Substitutions in a minibinder against a cystatin-A-like protein

The target is cystatin-A-like isoform X1 from Cobitinae, possibly one domain of it.

Target: MMGSIENCLQIITAMENKIGEWSPEMPATQEIQEISDQVKPDAEKAVNQKFVDFTAIRYKVLFLCGGTHYLIKVNVGGDEYIHLKVVRVLMSQGIEKIQFDGYQYPKTLDDPLTPF

Starting design: PSPLEEKALTATAEAFQMLVAGFDAKEVVEKFARELGIDLDDPDYKEFLEAVEKTQKELMEERHKDSEEAIELEKKLMRHFREMVEKVLRRAAQ

Predicted structure:
């Protein structure tokens, strides 16, 4: 009986605990690749360069109630990388908007995803 | 989770997002209260509304939303909702 209420309250506590905390670096997923592909044209425009390769390798995520922030390490060919800053704004009922928010380029494989 | 618990989670997430975005606190909190069946004349509700209004005002005064101060105010705002949800759920279980 009491376990259900406590579980609900723990979910709210989990929402609180994730505010403002970047996750550890994690291997990119297909979802992260899809996000990267959506912002690829913006990144190319910003660096004034076309990328033939655009493979997401690793990412970090920051959950805020106003939206989800991503830092994504993308291989752009050989040992050259770009770090992307992306914001996913969650609208009501799960409708989303994906926004390119910045970059760091060039980067190497070993450069950490440091929040910017 | 019960239907009321699911409503509480959804209403909390929605209300929090609106408050952080700067929507009017009284309007947001009244909507939250109507969704959960909270009596607007309840002293606990009035205390909750005042705490949310104060915390949101302080948050809106922060210029940098990823500052330590803004993050702590967002967490405090969520704690106000957790406390109110606990009162709602425990009363419904009586």
């Amino acid at each position: 009986m009491m376990g259900s209420i406590e579980n609900c309250l723990q979910i709210i506590t989990a929402m609180e605990n994730k505010i403002g905390e970047w996750s550890p670096e994690m291997p990119a997923t297909q979802e992260i690749q899809e996000i990267s592909d959506q912002v690829k044209p913006d990144a190319e425009k910003a660096v004034n360069q076309k990328f033939v390769d655009f493979t997401a390798i690793r990412y970090k995520v920051l959950f805020l109630c106003g939206g989800t922030h991503y830092l994504i390490k993308v291989n752009v060919g050989g040992d050259e990388y770009i770090h992307l800053k992306v914001v996913r704004v969650l609208m009501s009922q799960g409708i989303e908007k994906i926004q390119f928010d910045g970059y760091q380029y060039p980067k190497t494989l070993d450069d950490p995803l440091t929040p910017f | 989770p019960s239907p009321l618990e699911e409503k509480a989670l959804t209403a909390t997430a929605e209300a929090f997002q609106m408050l952080v975005a700067g929507f009017d606190a009284k309007e947001v909190v009244e909507k939250f209260a109507r969704e959960l069946g909270i009596d607007l004349d309840d002293p606990d509700y009035k205390e909750f509304l005042e705490a949310v209004e104060k915390t949101q005002k302080e948050l809106m005064e922060e210029r940098h939303k990823d500052s330590e101060e803004a993050i702590e105010l967002e967490k405090k705002l969520m704690r106000h909702f957790r406390e109110m949800v606990e009162k709602v759920l425990r009363r419904a279980a009586q």

The 94-residue binder lays helices 1 and 4 against the target's helix and the loop around target Ile19, and also reaches target Cys65. Nothing here is measured; all structures and outcomes are predicted. Residues are the binder's unless marked as the target's, and the parent sequence is the best design so far.

Trial 1. In helix 4, Arg79 and Arg90 form salt bridges with target Glu16 and Glu6, respectively. Is the Arg79→His, Arg90→Lys variant expected to keep, gain or lose binding?

Prediction: Likely to lose binding. His79 only grazes target Glu16, and Lys90 target Met2 and Ile5. Both bridges vanish, perhaps because the shorter side chains cannot reach.

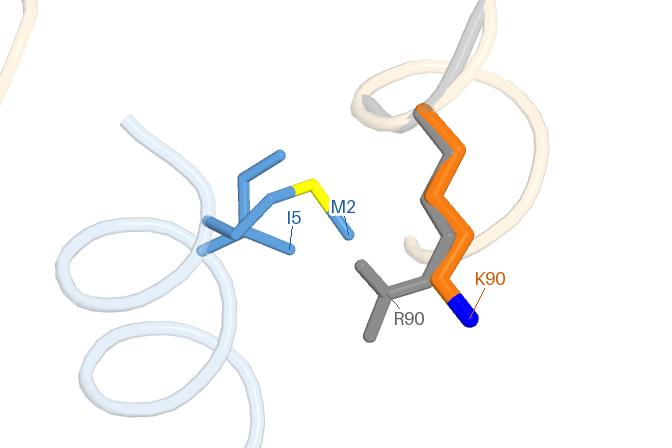
Arg90→Lys near target Met2 and Ile5, with the old side chain gray, the new one orange and target residues blue. Here and below, any dashes link polar atoms that lie close in one sampled model; only those that persist from model to model count as bonds in the text.

Trial 2. In helix 4, Glu74 rests on target Ile19 and Glu86 on target Leu9. Which binds more tightly, the Glu74→Met, Glu86→Asp variant or the parent sequence?

Prediction: Neither; they look equivalent, so the parent stays. Asp86 keeps its contact and Met74 adds target Leu64 and Cys65, but the extra packing brings no net benefit.

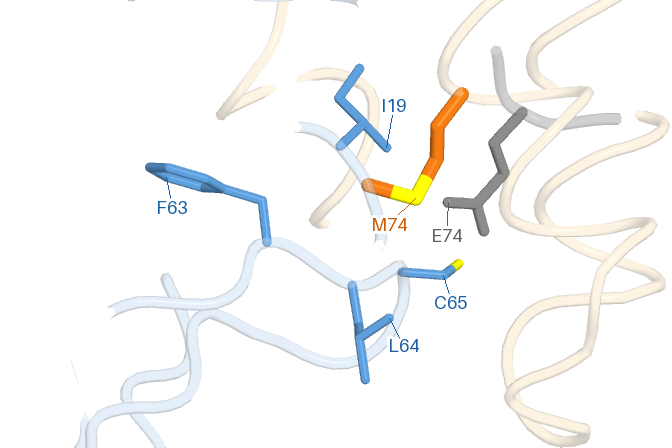
Glu74→Met with target Ile19, Phe63, Leu64 and Cys65.

Trial 3. In helix 4, Val85 meets target Ile12, while Arg90 lies on target Ile5 and pairs with target Glu6. What's the likely effect of Val85→Met with Arg90→Ile?

Prediction: Likely a large loss in binding, with no reliable placement of the binder. Methionine may crowd the target's helix, and isoleucine cannot form a salt bridge; either could be responsible.

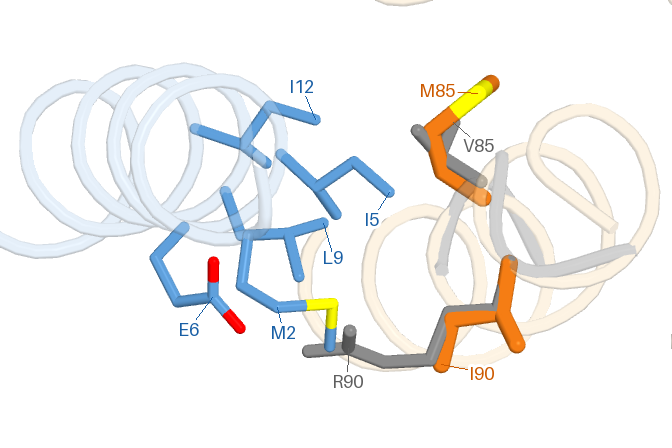
Val85→Met and Arg90→Ile, overlaid on the parent's pose, with target Ile5, Glu6 and Ile12.

Trial 4. Ser67 and Ala70, early in helix 4, have no lasting target contact. Should Ser67→Ile with Ala70→Ile keep, gain or lose binding?

Prediction: Likely to gain a great deal, and this becomes the parent sequence. Ile67 reaches target Leu62, Leu64 and His69, and Ile70 also covers target Leu64. Together they probably bury a hydrophobic strand surface that the smaller residues left exposed.

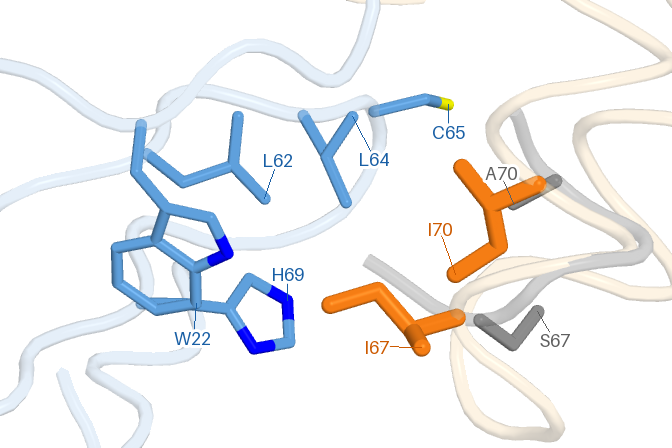
Ser67→Ile and Ala70→Ile with target Leu62, Leu64 and His69.

Trial 5. Glu5 in helix 1 hydrogen-bonds to target Ser4 and touches target Cys8; loop residue His64 brushes target Gly66 and Val89. Which binds more tightly, the Glu5→Ala, His64→Gly variant or its parent?

Prediction: The parent, by far. Ala5 retains only target Cys8, Gly64 holds nothing steadily, and Ile67 leaves target Leu62. Trimming both sites may remove too much support.

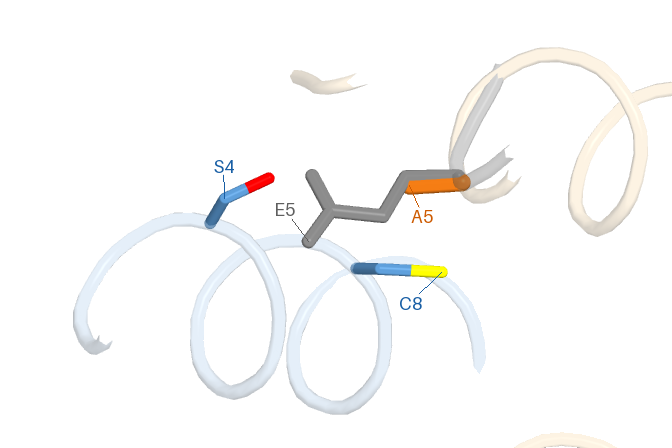
Glu5→Ala with target Ser4 and Cys8.

Trial 6. Loop residue Arg63 lies against target Cys65 and Gly66, and Ile71 in helix 4 against target Ile19, Gly20 and Leu64. What's the likely effect of Arg63→Lys with Ile71→Asn?

Prediction: Likely a large loss in binding. The binder shifts, Lys63 disengages and Asn71 keeps only target Gly20. A polar amide probably suits this greasy spot poorly, though the loop substitution may contribute.

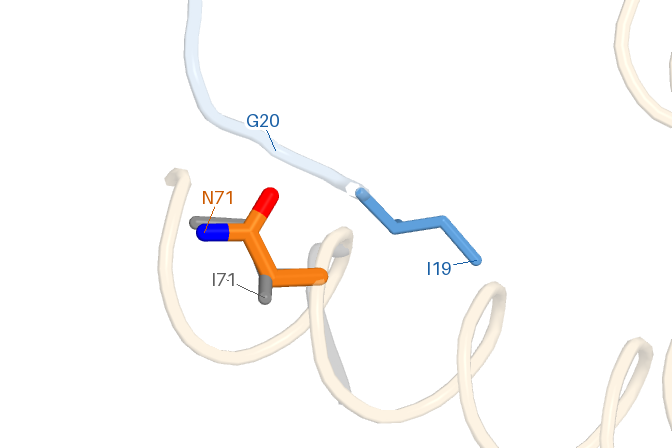
Ile71→Asn with target Ile19 and Gly20.

Trial 7. Glu5 contacts target Ser4 and Cys8; Glu74 now touches target Ile19 and Leu64 and hydrogen-bonds to the backbone of target Cys65. Is the Glu5→Ala, Glu74→Asp variant expected to keep, gain or lose binding?

Prediction: Likely to gain binding, and both substitutions carry forward. Ala5 touches only target Cys8. Asp74 keeps the backbone bond and packs on target Leu64 and Cys65, while Val20 moves onto target Phe63 and Leu64. The shorter acid may let the surfaces settle closer, but its effect is not isolated.

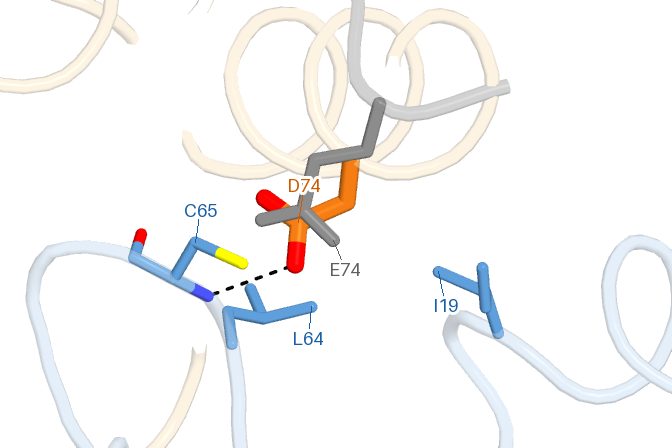
Glu74→Asp with target Ile19, Leu64 and Cys65.

Trial 8. In helix 4, Ile67 now rests on target His69, and Ala93 grazes target Ile5. Which binds more tightly, the Ile67→Asp, Ala93→Val variant or its parent?

Prediction: The parent, by a wide margin. Asp67 gains a salt bridge to target Lys85 and Val93 meets target Ile5, but Val20 and Ile70 lose their hold on the target's strand. The charge pair seems a poor trade for hydrophobic packing.

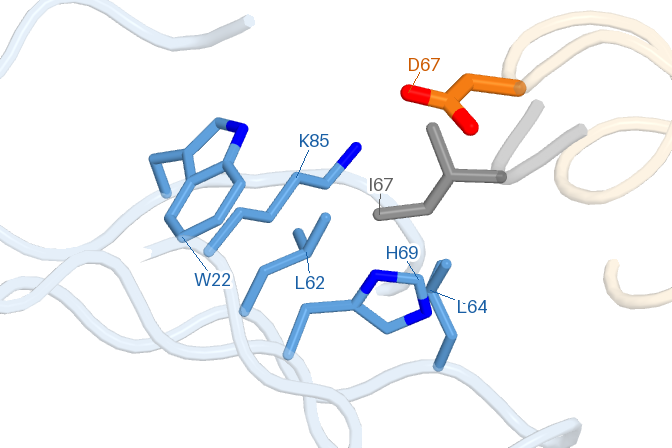
Ile67→Asp with target Leu62, Leu64, His69 and Lys85.

Trial 9. Leu9 in helix 1 sits among target Cys8, Ile11 and Ile12, and Ile67 touches target His69. What's the likely effect of Leu9→Tyr with Ile67→Lys?

Prediction: Likely a large loss in binding. Tyr9 keeps the same neighbors, but Lys67 finds no stable partner, and Val20 and Ile70 again leave the strand. Either charge at 67 appears unwelcome, although tyrosine's bulk could also matter.

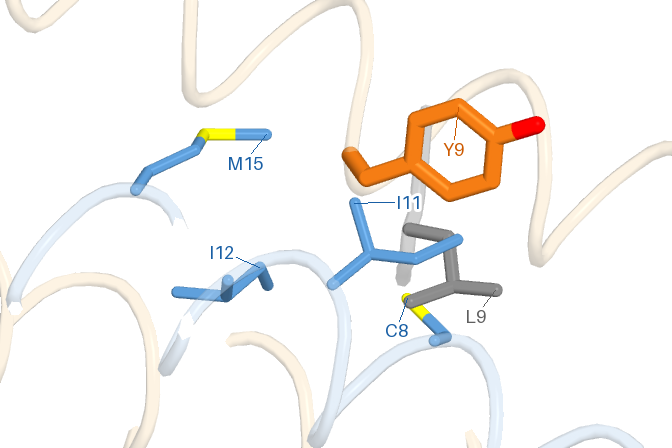
Leu9→Tyr with target Cys8, Ile11, Ile12 and Met15.

Trial 10. Leu9 packs against the target's helix, and Arg79 pairs with target Glu16. Should Leu9→Ser with Arg79→His keep, gain or lose binding?

Prediction: Likely to keep it; the parent stays. Ser9 touches only target Ile11 and His79 loses the bridge, but Thr12 and Ala13 meet target Ile12 and Met15. A small residue at 9 may let helix 1 nestle in and compensate.

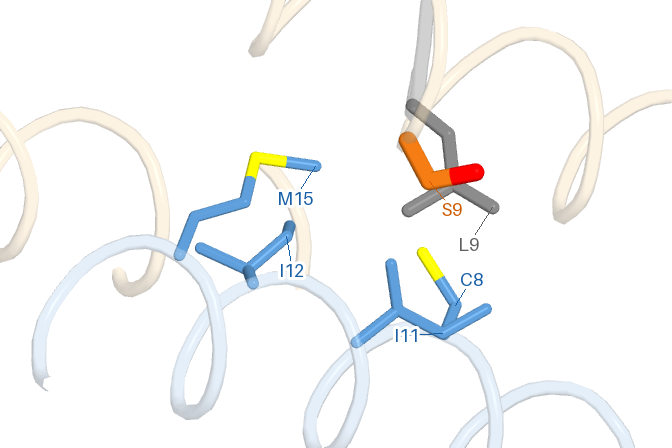
Leu9→Ser with target Cys8, Ile11, Ile12 and Met15.

Trial 11. Val20 in helix 1 contacts target Phe63 and Leu64, and Asp74 bonds to the backbone of target Cys65. Which binds more tightly, the Val20→Leu, Asp74→Val variant or its parent?

Prediction: The parent, by far; the variant has no dependable pose. Valine's side chain cannot supply the hydrogen bond, and leucine may overfill the space beside the strand.

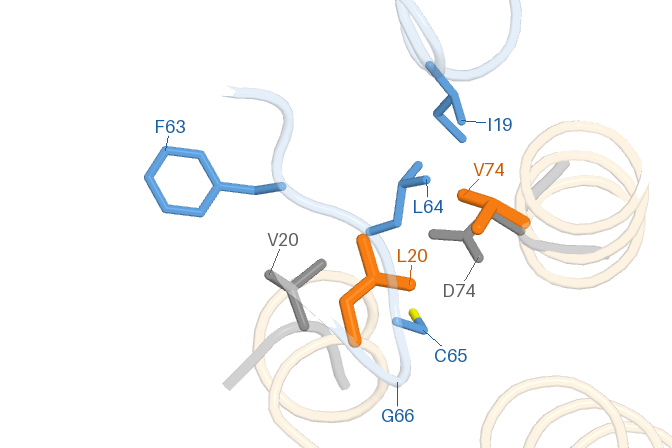
Val20→Leu and Asp74→Val, overlaid on the parent's pose, with target Phe63, Leu64 and Cys65.

Trial 12. Lys75 in helix 4 lies along target Glu16 and Ile19, and Arg79 pairs with that glutamate. What's the likely effect of Lys75→Arg with Arg79→Lys?

Prediction: Likely a large loss in binding, and the binder's position becomes uncertain. Charge is unchanged, so side-chain shape may matter. Since trial 10 tolerates losing the Arg79 bridge, that loss alone is an incomplete explanation.

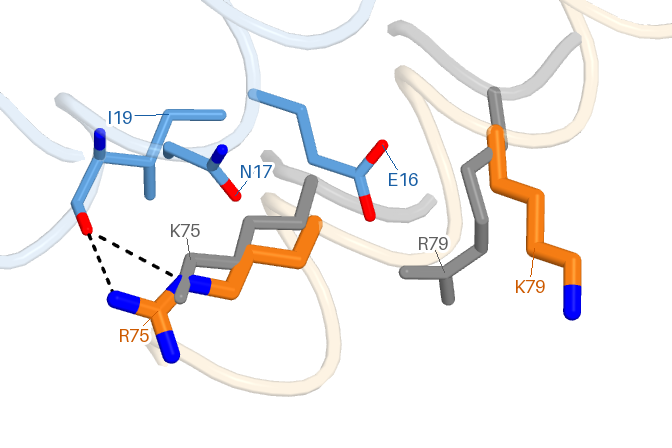
Lys75→Arg and Arg79→Lys with target Glu16, Asn17 and Ile19.

Trial 13. Phe16 in helix 1 touches target Ile19 and Cys65, and Arg90 pairs with target Glu6. Is the Phe16→Met, Arg90→Glu variant expected to keep, gain or lose binding?

Prediction: Likely to lose a great deal, with no convincing complex. Glu90 may repel target Glu6, and flexible methionine may replace the aromatic ring poorly.

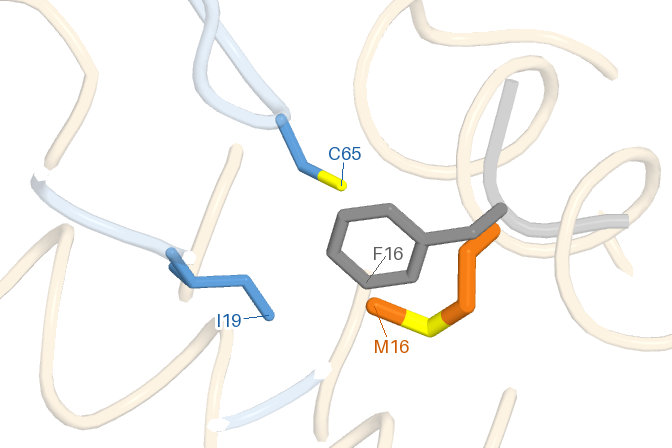
Phe16→Met, overlaid on the parent's pose, with target Ile19 and Cys65.

Trial 14. Ala5 touches target Cys8, and His64 now has no persistent contact. Which binds more tightly, the Ala5→Ile, His64→Gly variant or its parent?

Prediction: The variant, which becomes the parent sequence. Ile5 covers target Ser4 and Cys8, Gly64's backbone hydrogen-bonds to target Gln99, and Arg63 bonds to the backbone of target Leu90. Given trial 5, glycine's flexibility may pay off only with suitable support, such as a larger residue at 5.

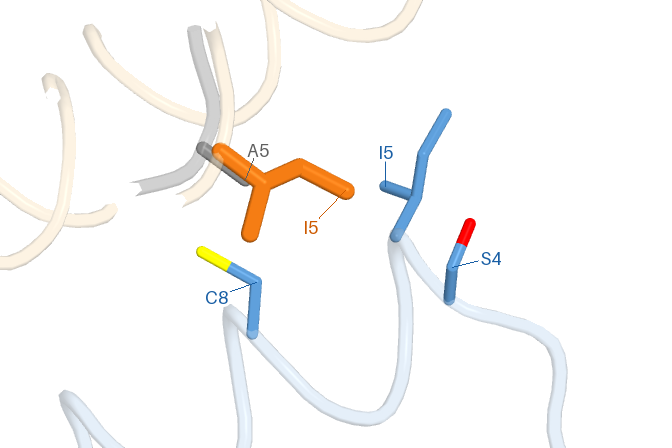
Ala5→Ile with target Ser4, Ile5 and Cys8.

Trial 15. In helix 1, Leu9 contacts target Cys8, Ile11 and Ile12, while Gln17 no longer engages the target. What's the likely effect of Leu9→Ile with Gln17→Lys?

Prediction: Likely no real change, so the parent stays. Lys17 remains free, and Ile9 gives up target Ile12, which Thr12 picks up, perhaps evening the balance.

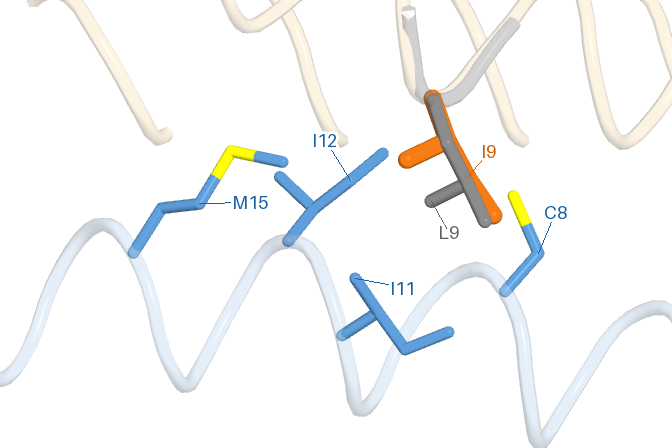
Leu9→Ile with target Cys8, Ile11, Ile12 and Met15.

Trial 16. Leu9 has those same three neighbors, and Ala51 in helix 3 has no steady target contact. Should Leu9→Ile with Ala51→Lys keep, gain or lose binding?

Prediction: Likely to lose a great deal. Ile9 packs as in trial 15 and Lys51 stays off the target, yet Gly64 loses target Gln99 and Ile67 loses target Leu64. Lysine may disturb the binder's own fold; direct contacts do not explain the drop.

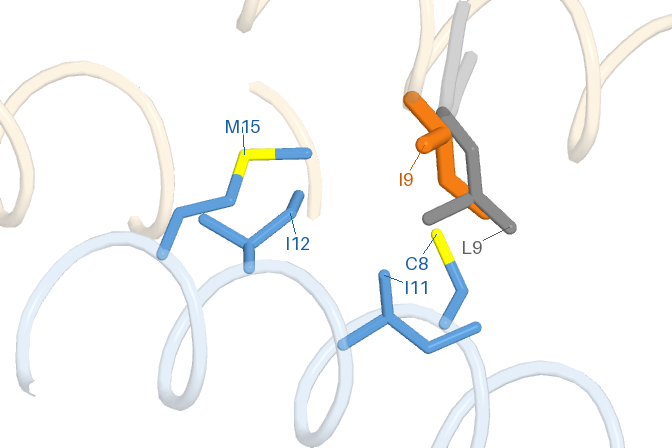
Leu9→Ile beside target Cys8, Ile11 and Ile12.

Trial 17. Ile5 covers target Ser4 and Cys8, next to Leu9 on the target's helix. Which binds more tightly, the Ile5→Ala, Leu9→Ile variant or its parent?

Prediction: The parent, by far. Ala5 loses target Ser4, Ile9 loses target Ile12, and Gly64's bond to target Gln99 disappears. Ile9 is tolerated in trial 15, so suspicion falls on Ala5, which also fares badly alongside Gly64 in trial 5.

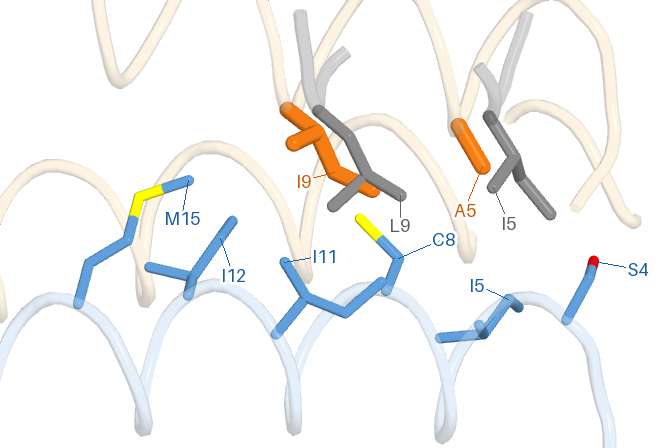
Ile5→Ala and Leu9→Ile with target Ser4, Cys8, Ile11 and Ile12.

The best design overall comes from trial 14. It carries Glu5→Ile, His64→Gly, Ser67→Ile, Ala70→Ile and Glu74→Asp, and is predicted to bind far better than the start, with a confidently modelled interface.

Final design: PSPLIEKALTATAEAFQMLVAGFDAKEVVEKFARELGIDLDDPDYKEFLEAVEKTQKELMEERGKDIEEIIELDKKLMRHFREMVEKVLRRAAQ

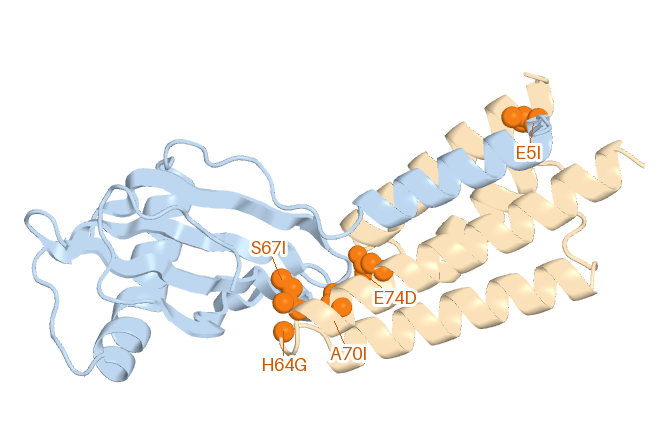
The final complex, with the target pale blue, the binder pale orange and side chains that differ from the start as orange spheres.

For this target, the predictions favor hydrophobic cover across two surfaces. Ile67, Ile70, Ile71 and Val20 surround target Leu64, while Ile5, Leu9, Phe16, Met78, Val85 and Leu89 line the target's helix and Ile19. Position 9 can accept serine or isoleucine in some combinations.

The favored polar anchors are a short acid at 74 for the backbone of target Cys65, and arginines at 79, 82 and 90 for target Glu16, Thr13 and Glu6. The Arg63–Gly64 loop adds hydrogen bonds to target Leu90 and Gln99.

With the caution that every substitution is tested in a pair, the predictions argue against charge at 67, a polar residue at 71, replacing Arg90, exchanging the basic residues at 75 and 79, and combining Ala5 with Gly64.